Designing a minibinder against a Kitasatospora recombinase family protein

Target sequence: MTLSPARARAAIYLRCYPYDRWEMLSQLHALQDHAAALGLACPRVLIDSVGSSCLERAGLRSLLAMAAAGDVDTVLVPGPWAFSLDEPTARSVAGFLHSTGAQVVELPRGLCAA

Starting binder: NSSDEKELRKFARKIAKEHYGKIEPKNVEIAVELARELLKRGKSLKLAKALIKINFILIASDAQ

Here is the predicted structure of the unmutated complex.
């Protein structure tokens, strides 16, 4: 039994730098398939790409604000490195999301085969 | 409320100093605006402050 679609709000977050259209689409499709397997309808897709500095990571900033506002309760990412390559920082982002009540779902390792 | 919004801005400036110039003034304003939207949605001042802190952590980390 799942909550109604209006109450279960999922978002996919990707960071694609340097930009590679095929890699981006592969990760997006894997995440969309995983979301569907979890019964999560129509996740909002947030992508930060191409030369994005932290100043230009509008997608991540929006994700954090939406989670804090209660507009997103599930965040799907390929792995914690999507938040930051600096591991303590990535943990801080995940911790913030958890503090808002959102869960962070990563692709299973078998689905992230390089 | 106006008092909470003033406190939010004071907090943002305080935390930005802890990052030793890595937080440019325009990023302080962006972070404050995002946090103000939470107050308008009825979220606590504590959560609004937490949003500012995580944004600054991200900005400071990327500045390296």
């Amino acid at each position: 039994m799942t909550l109604s679609p209006a109450r279960a709000r999922a978002a996919i977050y990707l960071r694609c730098y340097p930009y590679d259209r095929w890699e981006m689409l592969s990760q997006l499709h894997a995440l969309q398939d995983h979301a569907a397997a979890l019964g999560l309808a129509c996740p909002r897709v947030l992508i930060d790409s191409v030369g994005s500095s932290c100043l230009e990571r509008a997608g991540l900033r929006s994700l954090l604000a939406m989670a804090a506002a209660g507009d997103v309760d599930t965040v799907l990412v390929p792995g914690p490195w999507a938040f930051s390559l600096d591991e303590p920082t990535a943990r801080s982002v995940a911790g913030f999301l958890h503090s808002t009540g959102a869960q962070v779902v990563e692709l299973p390792r078998g689905l992230c085969a390089a | 409320n106006s008092s909470d919004e003033k406190e939010l801005r004071k907090f943002a400036r305080k935390i930005a100093k802890e990052h030793y110039g890595k937080i440019e003034p325009k990023n302080v304003e962006i972070a404050v605006e995002l946090a103000r939207e939470l107050l308008k949605r009825g979220k606590s001042l504590k959560l609004a402050k937490a949003l500012i802190k995580i944004n600054f952590i991200l900005i400071a980390s990327d500045a390296q």

All structures and binding effects here are computed, not measured.

Q: Binder Ile54, in helix 3, touches target Leu64, Ser92, Val93 and Phe96, while nearby Ser61 hydrogen-bonds to target Thr89. Are Ile54Val and Ser61Ala likely to make the binder stickier?

A: No, likely unchanged, so the starting design remains the incumbent. Val54 keeps only Val93 and Phe96, and Ala61 touches Thr89 without the hydrogen bond. Binder Ile57 now reaches Thr89, perhaps compensating.

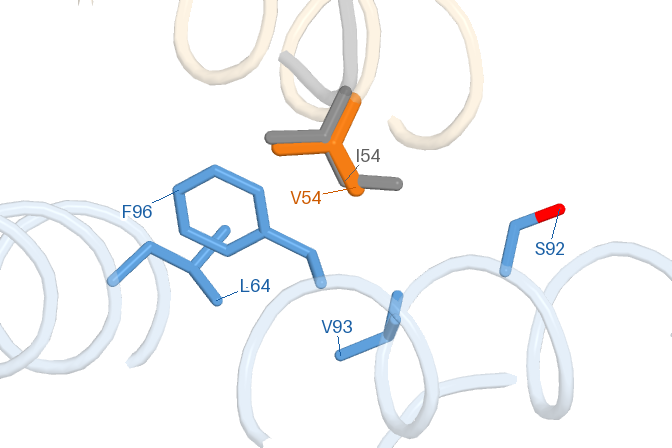
Ile54Val beside target Leu64, Ser92, Val93 and Phe96, with the old side chain gray, the new one orange and the target blue. Throughout, dashed lines are the polar contacts of just the one model drawn; the text goes by what most predictions agree on, which may be fewer bonds.

Q: In binder helix 3, Asn55 grazes target Arg61 and Leu64, and Ile59 grazes target Cys54. What's the predicted binding outcome of Asn55Leu with Ile59Ala?

A: An improvement, and both substitutions are kept. The new leucine rests against Arg61, probably suiting the arginine's hydrocarbon stem, while Ala59 only brushes target Cys54 and Leu55. Neither substitution can be credited alone.

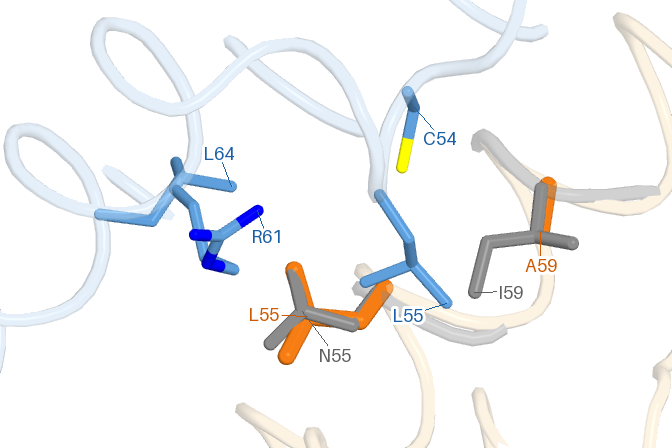
Asn55Leu and Ile59Ala with target Cys54, Leu55, Arg61 and Leu64.

Q: Binder Ile54 now contacts target Ser92, Val93 and Phe96, and Leu58, a turn along, contacts target Cys54, Leu60, Thr89 and Val93. Does the Ile54Leu, Leu58Glu variant lose predicted affinity?

A: Yes, a great deal, and it is dropped. Leu54 adds Leu64, and binder Asp62 gains a salt bridge to target Arg15, but Glu58 merely skims Ser52, Ser53 and Thr89. Replacing hydrophobic packing with a charge is the likelier culprit.

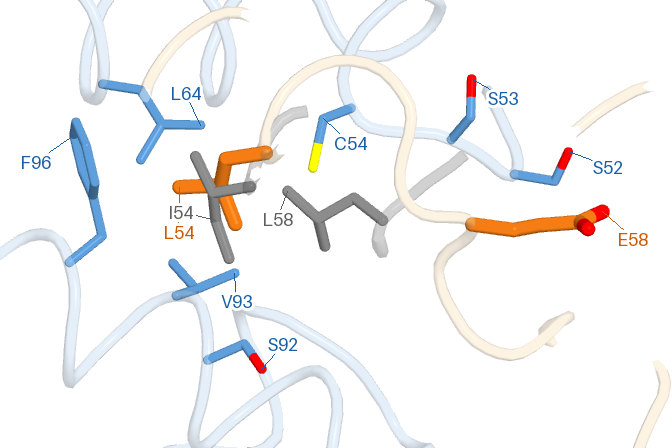
Leu58Glu and Ile54Leu with target Ser52, Cys54, Leu64, Val93 and Phe96.

Q: With binder Ile54 still against target Ser92, Val93 and Phe96, is Ile54Glu expected to damage binding?

A: It is; binding suffers, and isoleucine stays. Glu54 hydrogen-bonds to Ser92 and touches Phe96 but loses Val93. One hydrogen bond probably cannot repay the cost of stripping water from a carboxylate on this oily patch.

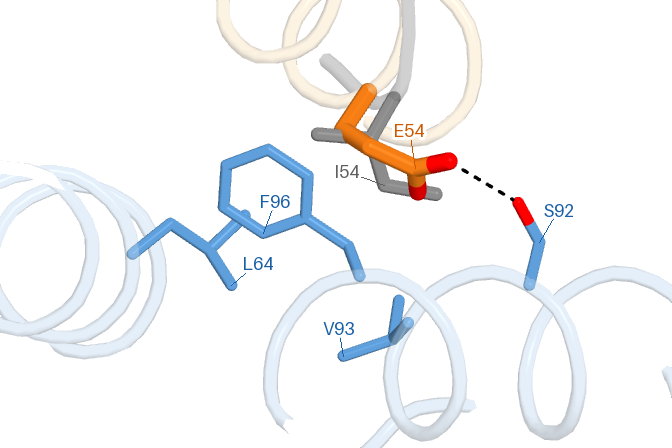
Ile54Glu with target Leu64, Ser92, Val93 and Phe96.

Q: Binder Arg41, in helix 2, forms a salt bridge with target Asp71, and Leu47, in helix 3, lies against target Ala68 and Phe96. Is Arg41Gln with Leu47Met a predicted upgrade?

A: No, more of a sidegrade, and the incumbent stands. Gln41 gives up the bridge and just brushes Ala69, while Met47 keeps both partners and adds Thr100. A loss and a gain may be cancelling.

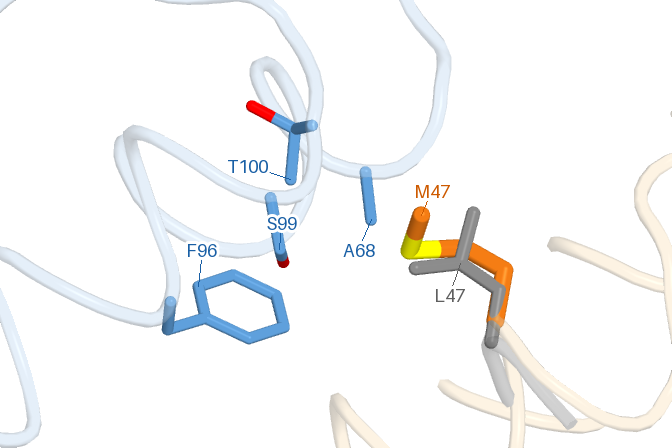
Leu47Met with target Ala68, Phe96, Ser99 and Thr100.

Q: Binder Asn27, in helix 2, touches target Leu55. Is Asn27Glu likely to make the binder stickier?

A: Yes, likely stickier, so it joins the incumbent. Glu27 touches the same leucine, and binder Ala59 settles against target Cys54. These contacts explain little, though glutamate's greater preference for helices may help.

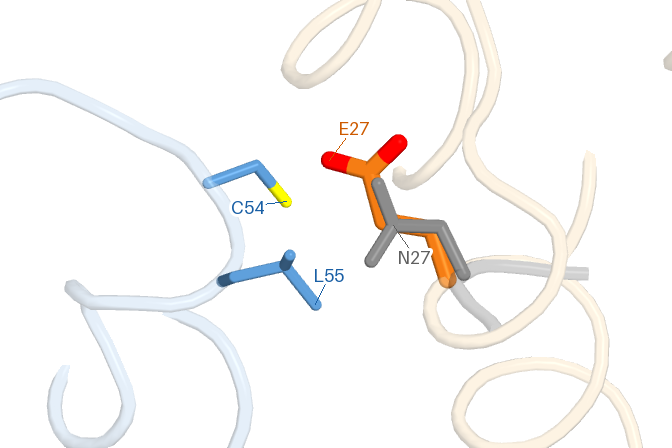
Asn27Glu with target Cys54 and Leu55.

Q: What's the predicted binding outcome of Ile54Val alone, where the binder's isoleucine meets target Ser92, Val93 and Phe96?

A: No meaningful shift, and it is not adopted. Val54 loses Ser92, while binder Leu51 lets go of target Ala65 and Asp62 of target Cys54. Keeping a hydrophobic group against Val93 and Phe96 seems sufficient.

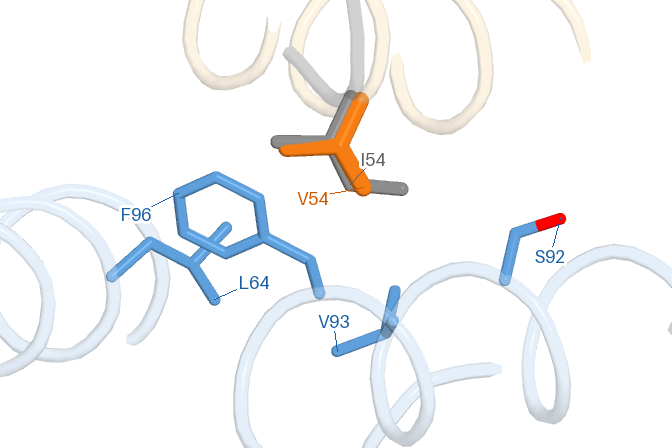
Ile54Val with target Leu64, Ser92, Val93 and Phe96.

Q: Binder Leu47 covers target Ala68 and Phe96, and Ile54 covers target Ser92, Val93 and Phe96. Does the Leu47Phe, Ile54Ser variant lose predicted affinity?

A: Yes, heavily, and it is discarded. The model cannot place this binder reliably, so no new contacts can be read. Serine may strip away hydrophobic packing, phenylalanine may crowd its site, or both.

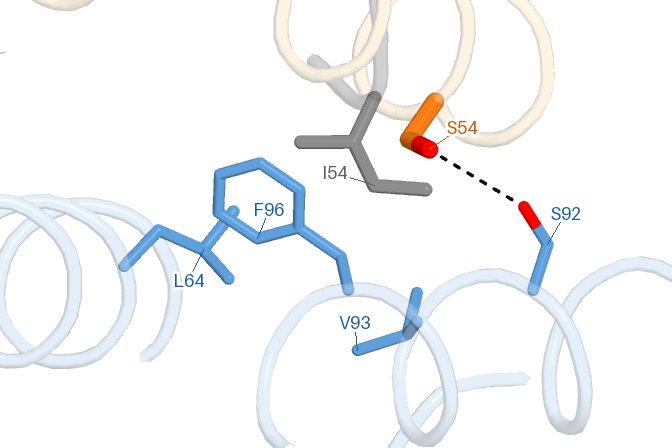
Ile54Ser with target Leu64, Ser92, Val93 and Phe96.

Q: Binder Leu38, in helix 2, sits on target Ala68 and Ala69, and Lys43, in the following loop, touches Ala69. Are Leu38Arg and Lys43Met expected to damage binding?

A: They are; binding suffers badly, and neither is kept. Met43 touches both alanines, but Arg38 shifts to Ala65. Binder Arg41 loses its salt bridge, and Leu47 loses Ala68. A long, charged side chain probably fits the alanine patch poorly, though the pair shares the blame.

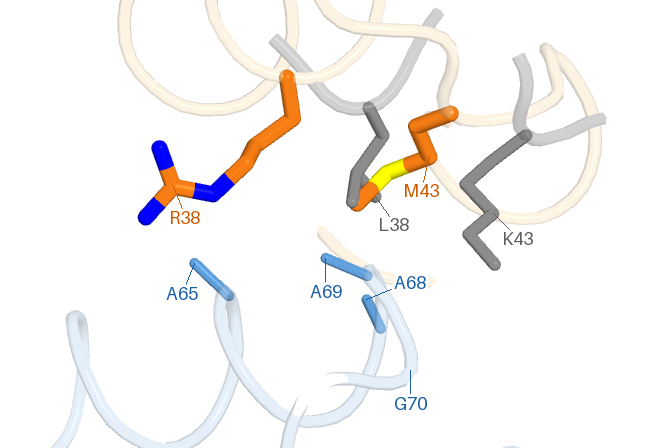
Lys43Met and Leu38Arg with target Ala65, Ala68, Ala69 and Gly70.

Q: Binder Ile54 contacts target Ser92, Val93 and Phe96, and Leu58 now contacts target Leu60 and Val93. Is Ile54Val with Leu58Val a predicted upgrade?

A: Yes, an upgrade, and both enter the incumbent. Val54 holds Val93 and Phe96, while Val58 lies against Arg57 and Leu60. Binder Asp62 moves onto target Arg57, and Arg41 gains a hydrogen bond to the backbone of target Ala69. Since Ile54Val alone made little difference, the gain probably needs Val58, whose smaller size may let the helix seat better.

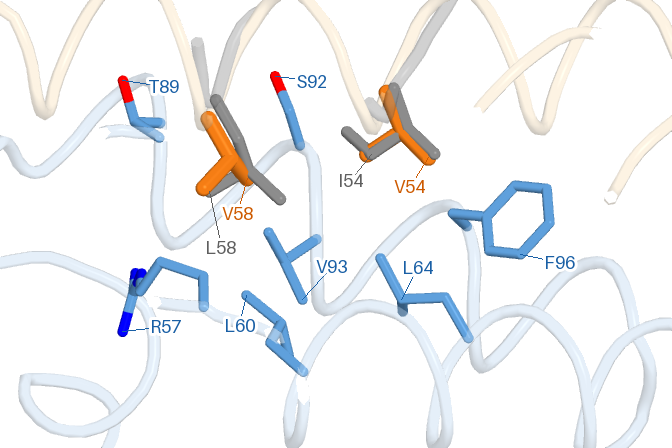
Leu58Val and Ile54Val with target Arg57, Leu60, Val93 and Phe96.

Q: Binder Leu47 touches target Ala68 and Phe96, and Ala50, a turn along, also touches Phe96. Are Leu47Val and Ala50Thr likely to make the binder stickier?

A: No, likely far less sticky, so the incumbent stays. Thr50 keeps Phe96, but Val47 loses it and scarcely reaches Ala68. The newly gained contacts of binder Arg41 and Asp62 vanish too. Valine may be too short here, and two more beta-branched residues may strain the helix.

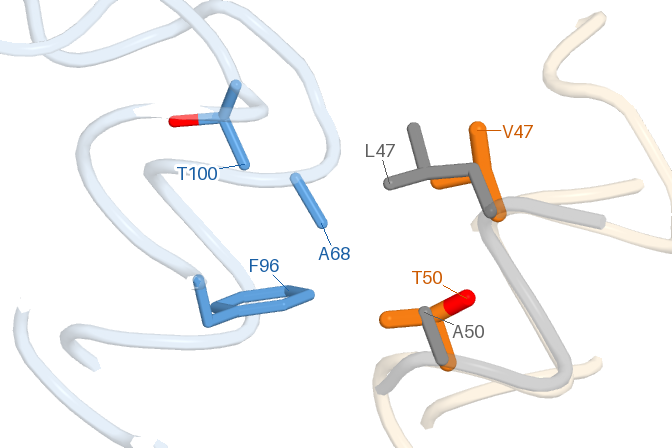
Leu47Val and Ala50Thr with target Ala68, Phe96 and Thr100.

Q: Binder Leu38 rests on target Ala68 and Ala69, and Leu47 spans target Ala68 and Phe96. What's the predicted binding outcome of Leu38Ile with Leu47His?

A: A large reduction, and both leucines remain. Ile38 retains the two alanines, whereas His47 finds no lasting partner, and binder Arg41 loses its backbone hydrogen bond. That points to the polar histidine, though it is not tested alone.

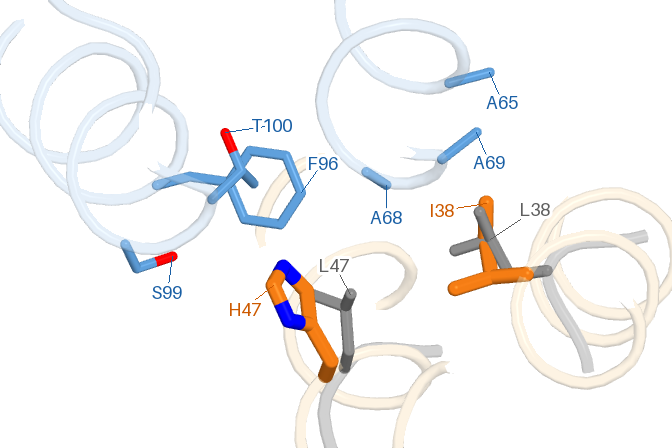
Leu38Ile and Leu47His with target Ala68, Ala69 and Phe96.

Q: Binder Lys43 leans from its loop onto target Ala69. Does the Lys43Arg variant lose predicted affinity?

A: No, affinity is preserved, but without a gain lysine stays. Arg43 hydrogen-bonds to the backbone of target Ala68 instead, apparently an even trade between two long, positive side chains.

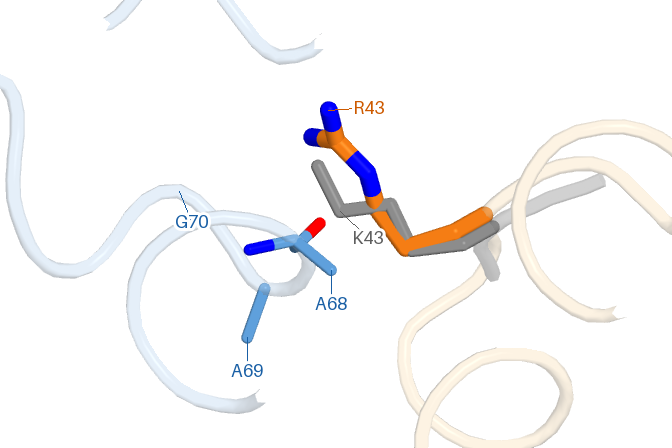
Lys43Arg with target Ala68, Ala69 and Gly70.

Q: Binder Leu34, in helix 2, lies against target Arg61. Is Leu34Trp expected to damage binding?

A: It is; binding suffers severely, and leucine is retained. Trp34 contacts target Ser62 and Ala65 instead. Binder Glu27 gains a salt bridge to Arg61, but Arg41 loses its backbone hydrogen bond. The bulky ring probably disturbs how helix 2 sits.

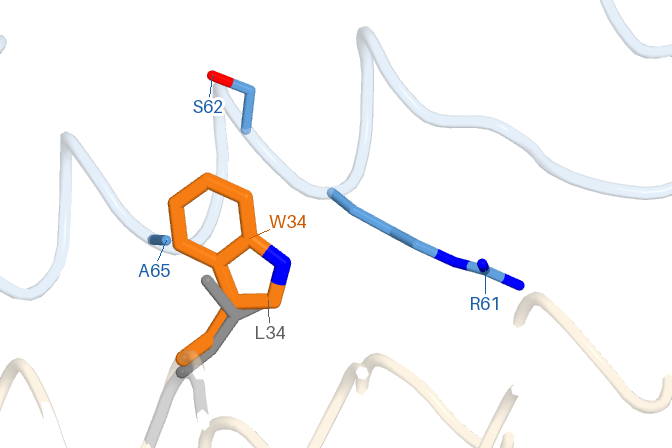
Leu34Trp with target Arg61, Ser62 and Ala65.

Q: Binder Arg41 both pairs with target Asp71 and hydrogen-bonds to the backbone of target Ala69. Is Arg41Phe a predicted upgrade?

A: No, a downgrade, so arginine stays. Phe41 can make neither bond and has no consistent target contact. Glutamine's earlier tolerance here may reflect its polarity, its Met47 companion, or the fact that there was then no backbone bond to lose.

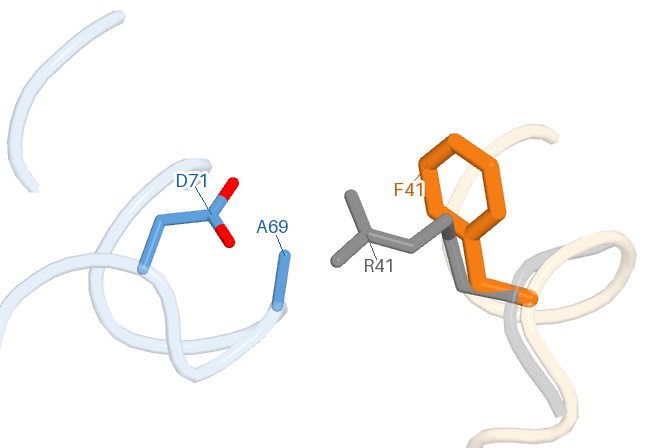
Arg41Phe with target Ala69 and Asp71.

Q: Binder Glu27 now touches target Cys54, and Val58 touches target Arg57 and Leu60. Are Glu27Ala and Val58Phe likely to make the binder stickier?

A: No, likely less sticky, and neither is carried forward. Ala27 only grazes target Leu55, while Phe58 keeps both partners and adds Leu64. Losing the glutamate, crowding from the ring, or both could be responsible.

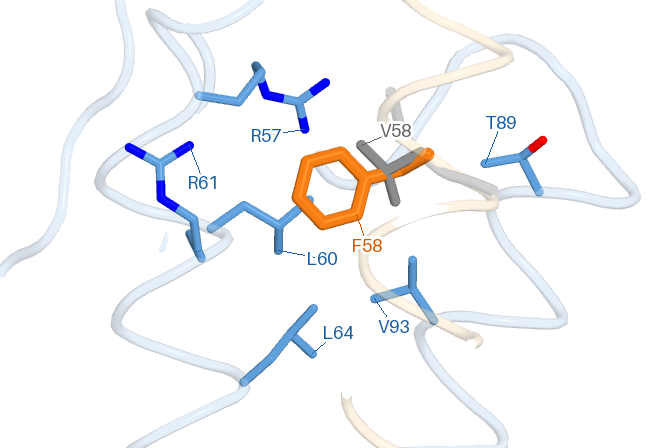
Val58Phe with target Arg57, Leu60 and Leu64.

The best design overall carries Asn27Glu, Ile54Val, Asn55Leu, Leu58Val and Ile59Ala. It is predicted to bind far better than the starting design, with a confidently modelled interface.

Final binder: NSSDEKELRKFARKIAKEHYGKIEPKEVEIAVELARELLKRGKSLKLAKALIKVLFIVAASDAQ

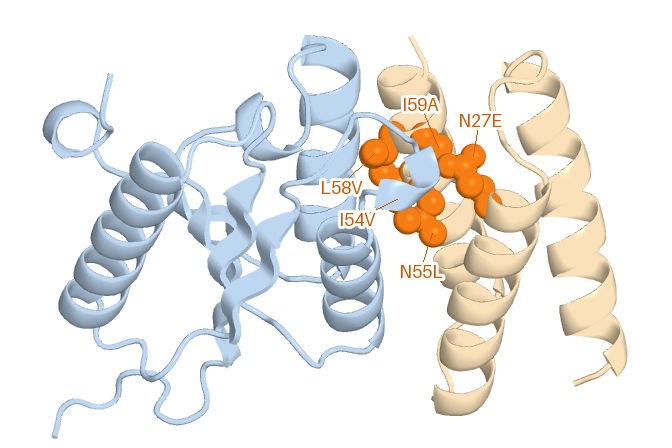
The final complex, with the target pale blue, the binder pale orange and side chains that differ from the start as orange spheres.

What this target wants, as the predictions have it, is moderately sized hydrophobic side chains from binder helices 2 and 3. They favor leucine at 34 and 55 against target Arg61, leucine at 38 over target Ala68 and Ala69, and leucine or perhaps methionine at 47, reaching target Ala68 and Phe96. Binder Ala50 and Leu51 also cover Phe96. Position 54 takes valine or isoleucine against target Val93 and Phe96, and valine at 58, paired with Val54, suits target Arg57 and Leu60.

Around this core, the predictions favor glutamate at binder position 27, arginine at 41 facing target Asp71, and lysine or arginine at 43. Binder Asp62, never varied, forms modelled salt bridges with target Arg15 and Arg57.

They argue against glutamate at binder position 54, tryptophan at 34 and phenylalanine at 41. Less certainly, because these come in pairs, they disfavor charge at 38 or 58, a large ring at 58, and short or ring-bearing residues at 47. An added hydrogen bond or salt bridge is not expected to rescue a design whose hydrophobic fit is disturbed.